The target is a CheY chemotaxis protein, or a CheY-like REC (receiver) domain, from Robiginitalea.

Target sequence: MKKSIIIIDDDPLSVYMNTKLLTEALGPSEILTFELVQEALEYFASADYVPPDLVLLDINFPVMNAWDFLEALPQHNIDPETLPLVLLSSFLSPEDREKIVRYGMEQAVLIKPLKIAELLRLPLMK

Starting antibody Fv, heavy chain (H:) and light chain (L:), each numbered sequentially: VH: EVQLLESGGGLVQPGGSLRLSCAASGFTVSSSDMNWVRQAPGKGLEWVSSIRKGGGSTYYADSVKGRFTISRDNSKNTLYLQMNSLRAEDTAVYYCAGRPRMSVDVVWGQGTTVTVSS VL: DIQMTQSPSSLSASVGDRVTITCRSSQRITFYLNWYQQKPGKAPKLLIFVASDLKSGVPSRFRGSGSETDFTLTISGLQPEDSATYYCQQSLSSSPTFGGGTKVEIK

Modelled complex:
Amino acid sequence: MKKSIIIIDDDPLSVYMNTKLLTEALGPSEILTFELVQEALEYFASADYVPPDLVLLDINFPVMNAWDFLEALPQHNIDPETLPLVLLSSFLSPEDREKIVRYGMEQAVLIKPLKIAELLRLPLMK
Amino acid sequence: EVQLLESGGGLVQPGGSLRLSCAASGFTVSSSDMNWVRQAPGKGLEWVSSIRKGGGSTYYADSVKGRFTISRDNSKNTLYLQMNSLRAEDTAVYYCAGRPRMSVDVVWGQGTTVTVSS
Amino acid sequence: DIQMTQSPSSLSASVGDRVTITCRSSQRITFYLNWYQQKPGKAPKLLIFVASDLKSGVPSRFRGSGSETDFTLTISGLQPEDSATYYCQQSLSSSPTFGGGTKVEIK
């Protein structure tokens, strides 16, 4: 009944707005937020981990980025292909676009600000 | 309880230096975006400098570039502003302000007064 | 840096009046706009974040609106305690600049 959502984004205002939009669109939700990729990885490795219904992952972080997150998941026995992962970014560099293809994420990328209609049209949301 | 407390203000001659401190309690400076904001007597708020959470990238208003340095000491949970080559126009109340981790709120200190005068 | 232009620089109004303060940014800031209230001798107080949402404890007579580059703070039913200077601030960049301020005085 209740959606389990993880937001990994270092901008607390982006998190605030996305939480508001997701709650309005998806109804009651348990939303965990992490401002650092390292903190998210610690949660995924912890005994408290609950598999999410949605993971919103900002591409750009100052220390560990989205690609570092994806590369680290197998070390914690989590196959990235099993996560309902959506990449979110204000801008996609050529390097980001190359990695999106490499990780097979072409149908799971959105541009900020988040638009619920675009999210719900993604294949993983069906 | 979340608090910021500035100190280190005072009277200084033009060309002099001061170091301002901002002690934080109830949240961690290194995991927060921190700012110095000043207000000259009878004037508006002016952003002076920022230090980003995590990696600690620093930013400065053009009016202070090359003269002021923002820094932090994570072991003391304290933000600093080193002010060199001070000028009369640097006379102001200096506030520190920060956004605690995962918060939409902005916490302000009470300010410390810097007076640059002969 | 993103320049914030605030208007008017001052206004005088009566208790019960509706007052409007505008703020324009030199570039698109989407919803990243704060409104602050400052009383003499005090630190600024956050009223509104993300252009439109009230900080907890702020009276509902305050309203923020706008997006992109044009923003408005409205006070409906001005009270004596609303006598203060109001500032907009963009929070998009790592250089979060302020508008010039609007002094609101009660007649």

All structures and effects described here were computed from models of the interface; none was measured by experiment.

## Trial 1: H:R99V and L:D53I

The H:R99V and L:D53I double variant, set against the parent, was predicted to be a far weaker binder of the target. In the parent, H:R99, in CDR-H3, lay against target residues P12 and L13. L:D53, in CDR-L2, hydrogen-bonded to target Y16, rested against its ring and formed a salt bridge with target K20. The variant's model was too uncertain for its new contacts to be read. Isoleucine has no charge to pair with K20, which may explain part of the loss, but the two mutations came together and their shares cannot be separated. The parent was kept.

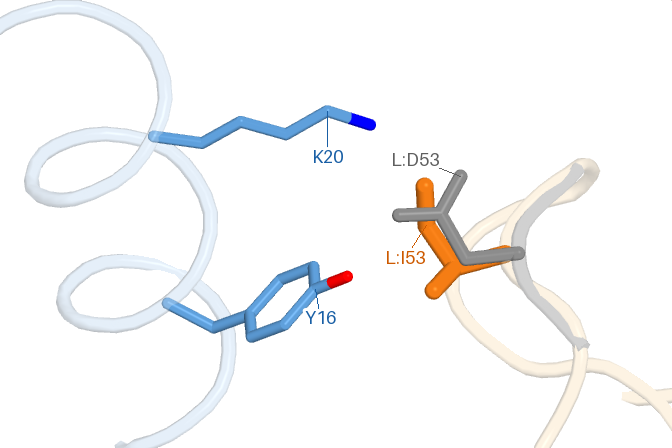
L:D53I near target residues Y16 and K20, with the old side chain in gray, the new one in orange and the target in blue; the variant is laid onto the earlier design's pose. In every panel, a dashed line is a polar contact in that particular model; some don't hold up in repeat predictions, and the text doesn't count them.

## Trial 2: H:S103R and L:S91L

The H:S103R and L:S91L changes, made together, seemed to hurt predicted binding badly. Both serines sat at the margin of the interface: H:S103, in CDR-H3, made only slight contact with target P12, and L:S91, in CDR-L3, only slight contact with target L13. Again the model of the variant could not be trusted in detail. Arginine and leucine are both much larger than serine, so crowding is a plausible cause, though the contacts cannot confirm it or say which mutation mattered more. The parent stayed in place.

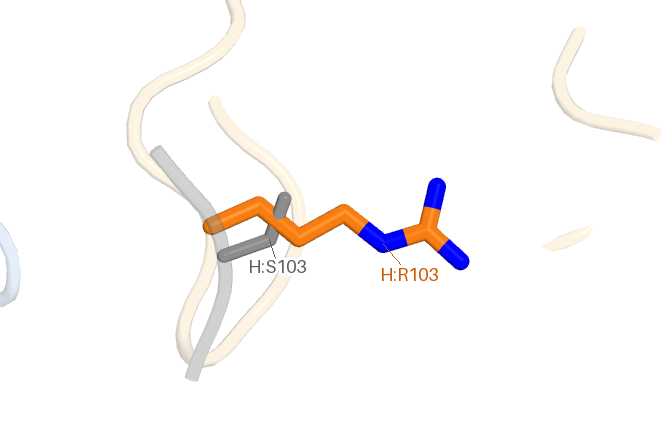
H:S103R, with no target residue close enough to be drawn.

## Trial 3: L:F31V and L:F49L

It would seem that L:F31V with L:F49L left predicted affinity for the target much lower. L:F31, in CDR-L1, covered target residues M17 and P113, while L:F49, a framework residue, lay against target Y16. No reliable placement emerged for the two replacements. Valine is smaller than phenylalanine and would be expected to cover less of M17 and P113, a possible contributor to the loss. This pair alone does not show how much L:F49L added. The parent was unchanged.

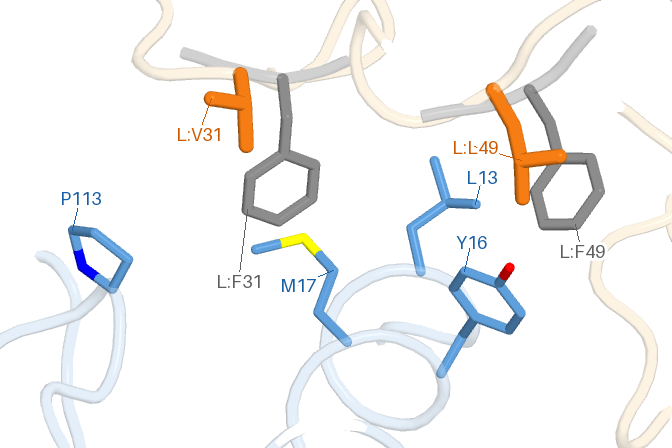
L:F31V and L:F49L near target residues L13, Y16, M17 and P113.

## Trial 4: H:R101Y and L:F31V

Basically, H:R101Y combined with L:F31V pushed predicted binding sharply downward. H:R101, in CDR-H3, formed a salt bridge with target E39, and L:F31 filled its place against M17 and P113 as before. The variant's pose was too doubtful to give new contacts. Tyrosine carries no positive charge to offer E39, so a lost salt bridge may be part of the reason. L:F31V had now been present in two poor pairs, but never alone. The parent carried on.

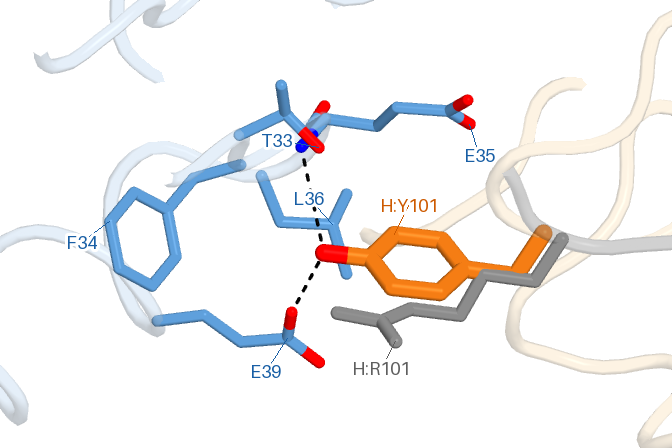
H:R101Y near target residues T33, F34, E35, L36 and E39.

## Trial 5: L:I29V

L:I29V in the binder: likely a better binder than the parent, by a clear margin in the prediction. L:I29 belongs to CDR-L1, yet it had no lasting contact with the target, and neither did the valine that replaced it. The mutation trims a nonpolar side chain slightly and keeps its character. The contacts do not explain the gain. This variant became the new parent.

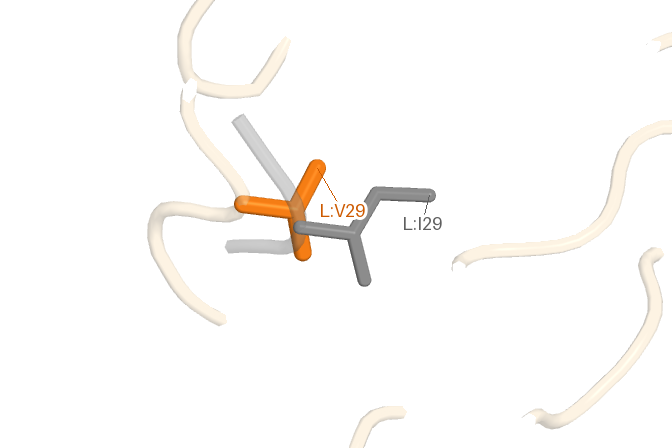
L:I29V, with no target residue close enough to be drawn.

## Trial 6: H:M102N

The H:M102N variant of the binder lost predicted affinity, plainly though not drastically. H:M102, in CDR-H3, met target E35 in two ways: its backbone hydrogen-bonded to E35, and its side chain lay against the same residue. With asparagine the backbone hydrogen bond survived but the side-chain packing did not. Asparagine is shorter than methionine, so reduced coverage of E35 is a reasonable explanation. The parent kept its methionine.

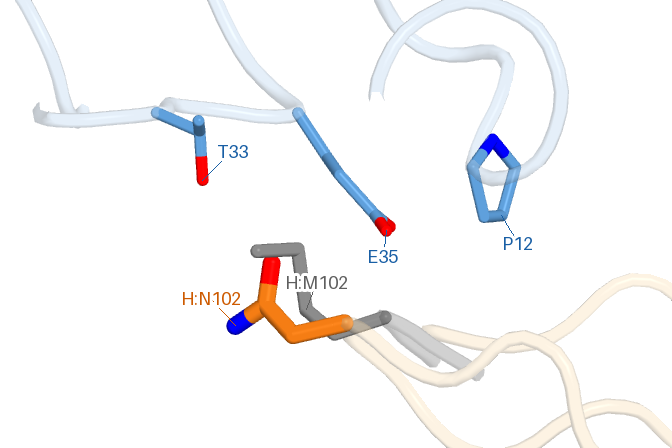
H:M102N near target residues P12, T33 and E35.

## Trial 7: L:Y32R and L:F49Y

The L:Y32R and L:F49Y double variant, set against the parent, was predicted to be a much weaker binder of the target. L:Y32, in CDR-L1, hydrogen-bonded to target D11 and lay against both D11 and L13. Its arginine replacement formed a salt bridge with D11 and still touched L13, while L:Y49 held the old contact with Y16. Nearby, L:F31 gained contact with L13 and L:V50 lost it. On paper, arginine suits an acidic residue, but the new salt bridge evidently did not compensate in the prediction. The contacts leave the size of the fall largely unexplained, and the mutations were not separated. The parent remained.

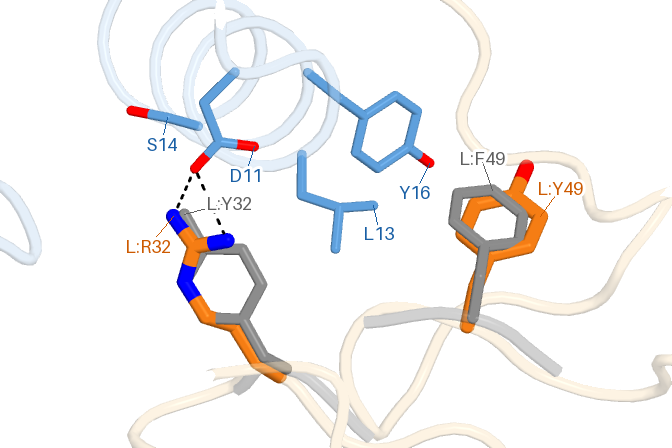
L:Y32R and L:F49Y near target residues D11, L13, S14 and Y16.

## Trial 8: H:G54Y and H:M102N

The H:G54Y and H:M102N changes, taken together, seemed to help, with clearly better predicted binding. H:G54, in CDR-H2, had made no lasting contact with the target. The new tyrosine hydrogen-bonded to target E35 and packed against E35, L36 and P62. H:N102 again kept only its backbone hydrogen bond to E35, and H:R101 gained packing against E35. Since H:M102N alone had weakened predicted binding in this same parent, the benefit presumably depended on H:G54Y, whose large, partly polar side chain could meet both the acidic and the nonpolar residues. H:G54Y was not tried alone. The double variant became the parent.

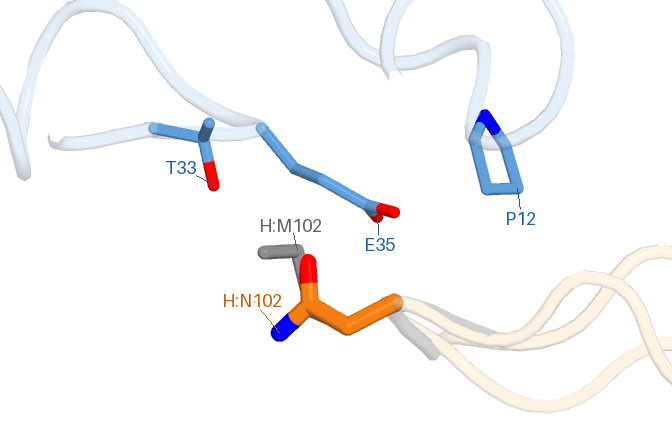
H:M102N near target residues P12, T33 and E35, as modelled in this double variant.

## Trial 9: L:Y32S and L:V50A

It would seem that L:Y32S with L:V50A left predicted affinity for the target far lower. L:Y32 supplied the hydrogen bond to D11 and the packing on D11 and L13. L:V50, in CDR-L2, nestled among target residues L13, Y16 and M17. The variant had no dependable pose from which to read its contacts. Both replacements are smaller, so the likely cause is lost coverage around L13, shared in unknown proportion between the two positions. The parent was retained.

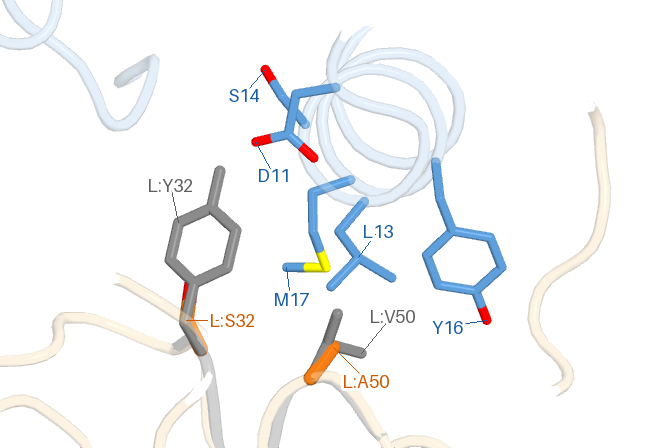
L:Y32S and L:V50A near target residues D11, L13, S14, Y16 and M17, with the variant laid onto the earlier design's pose.

## Trial 10: L:D53I

Basically, L:D53I pushed predicted binding steeply downward. In the parent, L:D53 combined a hydrogen bond to target Y16, packing against it and a salt bridge with K20. Isoleucine kept only the packing. H:R101 also lost its packing on E35, and L:V50 its contact with Y16. An uncharged, nonpolar side chain cannot replace the aspartate's polar interactions, which probably accounts for much of the loss. Here the mutation stood alone, so the predicted harm belongs to it. The parent was not replaced.

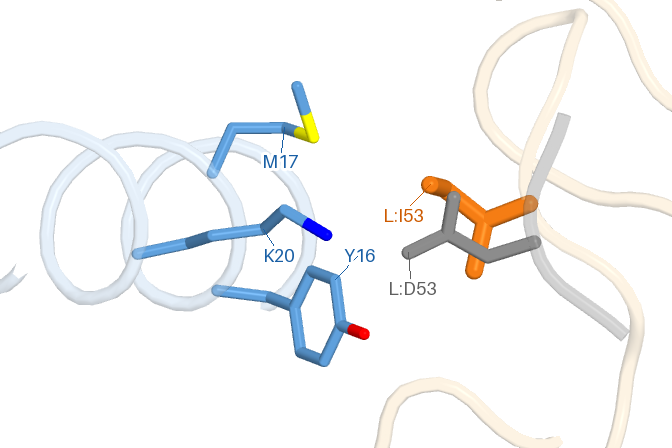
L:D53I near target residues Y16, M17 and K20.

## Trial 11: H:Y54L and H:V104I

H:Y54L with H:V104I in the binder: likely a far poorer binder than the parent. H:Y54 had hydrogen-bonded to E35 and packed on E35, L36 and P62; leucine retained only L36 and P62. H:V104, in CDR-H3, touched L13 and Y16, and isoleucine did the same. H:R101 lost its packing on E35. Leucine's side chain cannot hydrogen-bond, so the weakened hold on E35 is the likeliest reason, although a contribution from H:V104I cannot be excluded. The parent kept H:Y54.

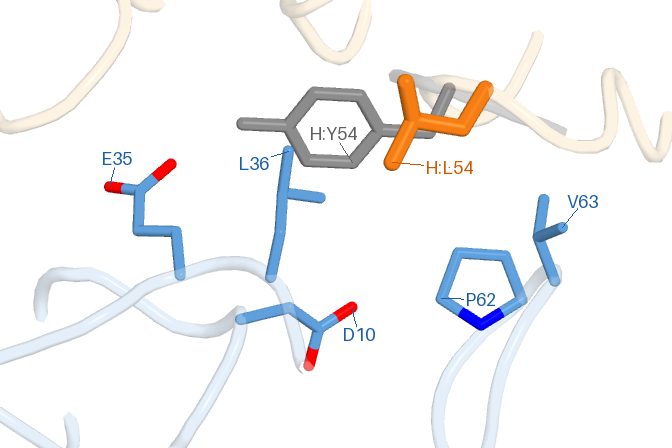
H:Y54L near target residues D10, E35, L36, P62 and V63.

## Trial 12: H:S103T and L:R28A

The H:S103T and L:R28A variant of the binder kept its predicted affinity, finishing about level with the parent. H:S103 had grazed P12, and threonine did likewise. L:R28, in CDR-L1, had a faint contact with target P113 that alanine gave up. H:N102 gained some packing against E35. Both positions lie at the edge of the interface, which fits the small effect. Without a gain, the parent was left as it was.

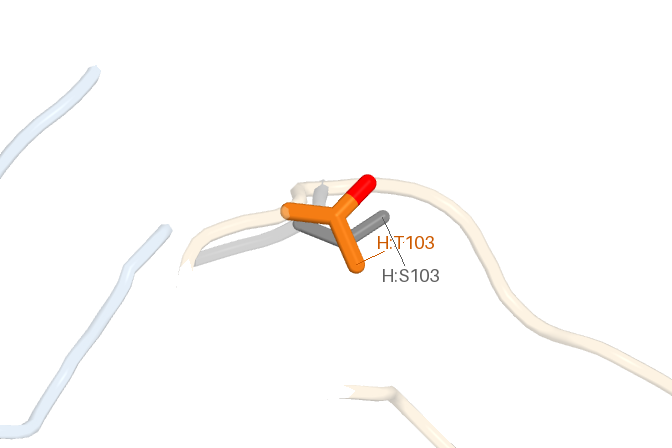
H:S103T, with no target residue close enough to be drawn.

## Trial 13: L:S91E and L:S94D

The L:S91E and L:S94D double variant, set against the parent, was predicted to be a clearly stronger binder of the target. L:S91 had made only a marginal contact with L13; glutamate packed against that residue properly. L:S94, also in CDR-L3, had no lasting contact with the target before or after its change to aspartate. L:F31 gained packing on L13. Glutamate is longer than serine, which may explain its better reach, but the two mutations were not tested apart. This variant became the parent.

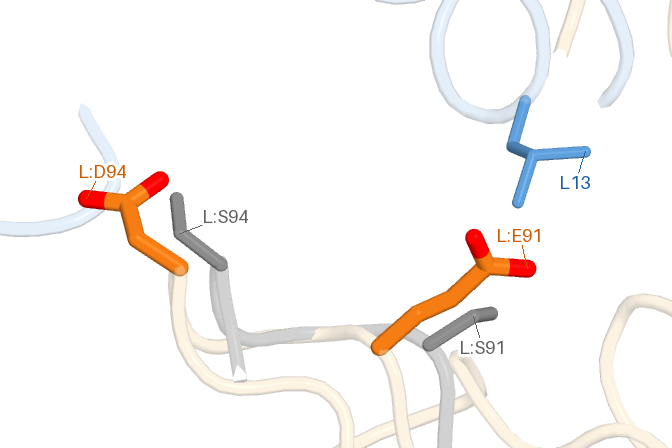
L:S91E and L:S94D near target residue L13.

## Trial 14: L:F49I

The L:F49I change seemed to do nothing appreciable to predicted binding. L:F49 lay against Y16, and isoleucine preserved that contact. Elsewhere, H:N102 gained packing on E35 while L:F31 lost its contact with L13. Isoleucine is also nonpolar and bulky, so it could plausibly serve in place of the aromatic ring here. The parent kept phenylalanine.

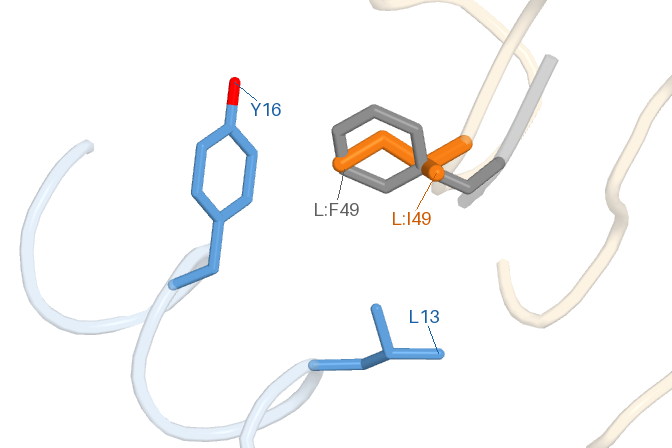
L:F49I near target residues L13 and Y16.

## Trial 15: H:S31W and H:R101N

It would seem that H:S31W with H:R101N left predicted affinity for the target lower, by a clear but not extreme amount. H:S31, in CDR-H1, had brushed E35, and tryptophan made no lasting contact. H:R101 had packed on E35 and formed the salt bridge with E39; asparagine did neither. H:N102 exchanged its backbone hydrogen bond to E35 for a side-chain hydrogen bond and packing, and H:R99 lost P12. Asparagine is uncharged, so the missing salt bridge probably contributed, though H:S31W may have too. The parent stood.

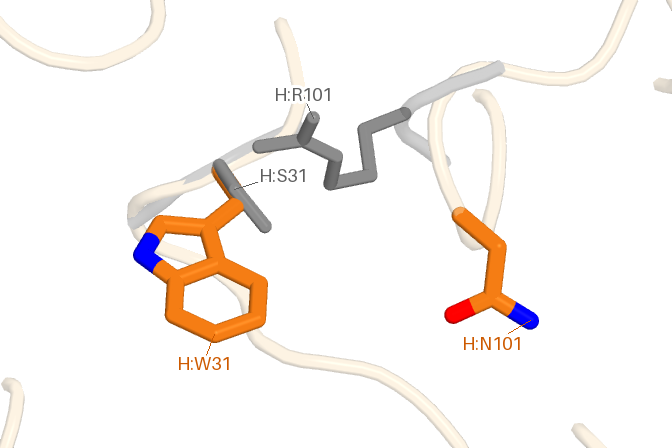
H:S31W and H:R101N, with the old binder laid onto the new pose and no target residue close enough to be drawn.

## The final design

The best design was the parent from trial 13, carrying H:G54Y, H:M102N, L:I29V, L:S91E and L:S94D. Its predicted binding was far better than that of the starting design, and its modelled interface was confident.

Final sequence: VH: EVQLLESGGGLVQPGGSLRLSCAASGFTVSSSDMNWVRQAPGKGLEWVSSIRKYGGSTYYADSVKGRFTISRDNSKNTLYLQMNSLRAEDTAVYYCAGRPRNSVDVVWGQGTTVTVSS VL: DIQMTQSPSSLSASVGDRVTITCRSSQRVTFYLNWYQQKPGKAPKLLIFVASDLKSGVPSRFRGSGSETDFTLTISGLQPEDSATYYCQQELSDSPTFGGGTKVEIK

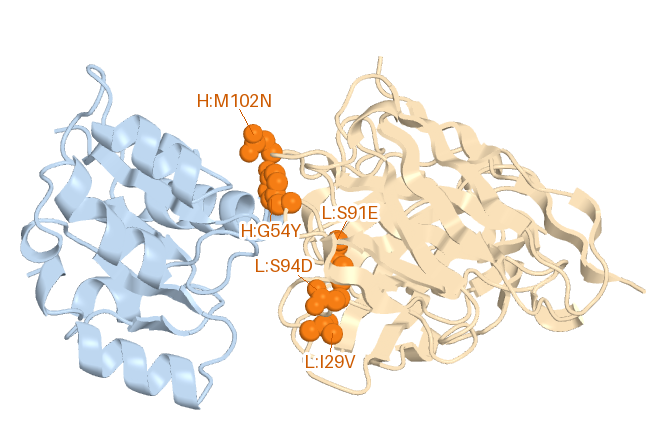
The whole final complex, with the target in pale blue, the binder in pale orange and the side chains that differ from the start as orange spheres.

## What this target wants from a binder

The predictions favor a binder that matches charge at the rim and covers the nonpolar surface between. Target D10, E35 and E39 call for basic or hydrogen-bonding side chains. H:R52 and H:K53 met D10, and H:K53 also met E35, but neither was varied, so their value is inferred from contacts alone. H:R101 suited E39, and both uncharged replacements accompanied losses, always beside another mutation. At H:54, tyrosine looked better than glycine or leucine, again only in pairs.

The clearest single lesson is L:53: an acid there serves K20 and Y16, and isoleucine should be avoided. Around L13, Y16 and M17, the models favor keeping L:Y32, L:V50 and L:F31 at full size, though each was changed only in company. L:49 tolerated isoleucine, so it seems to need nonpolar bulk more than an aromatic ring. At L:91, glutamate did well and leucine did not, each in a pair. Finally, the gain from L:I29V is a reminder that a position without target contacts can still matter in the prediction, for reasons the contacts do not show.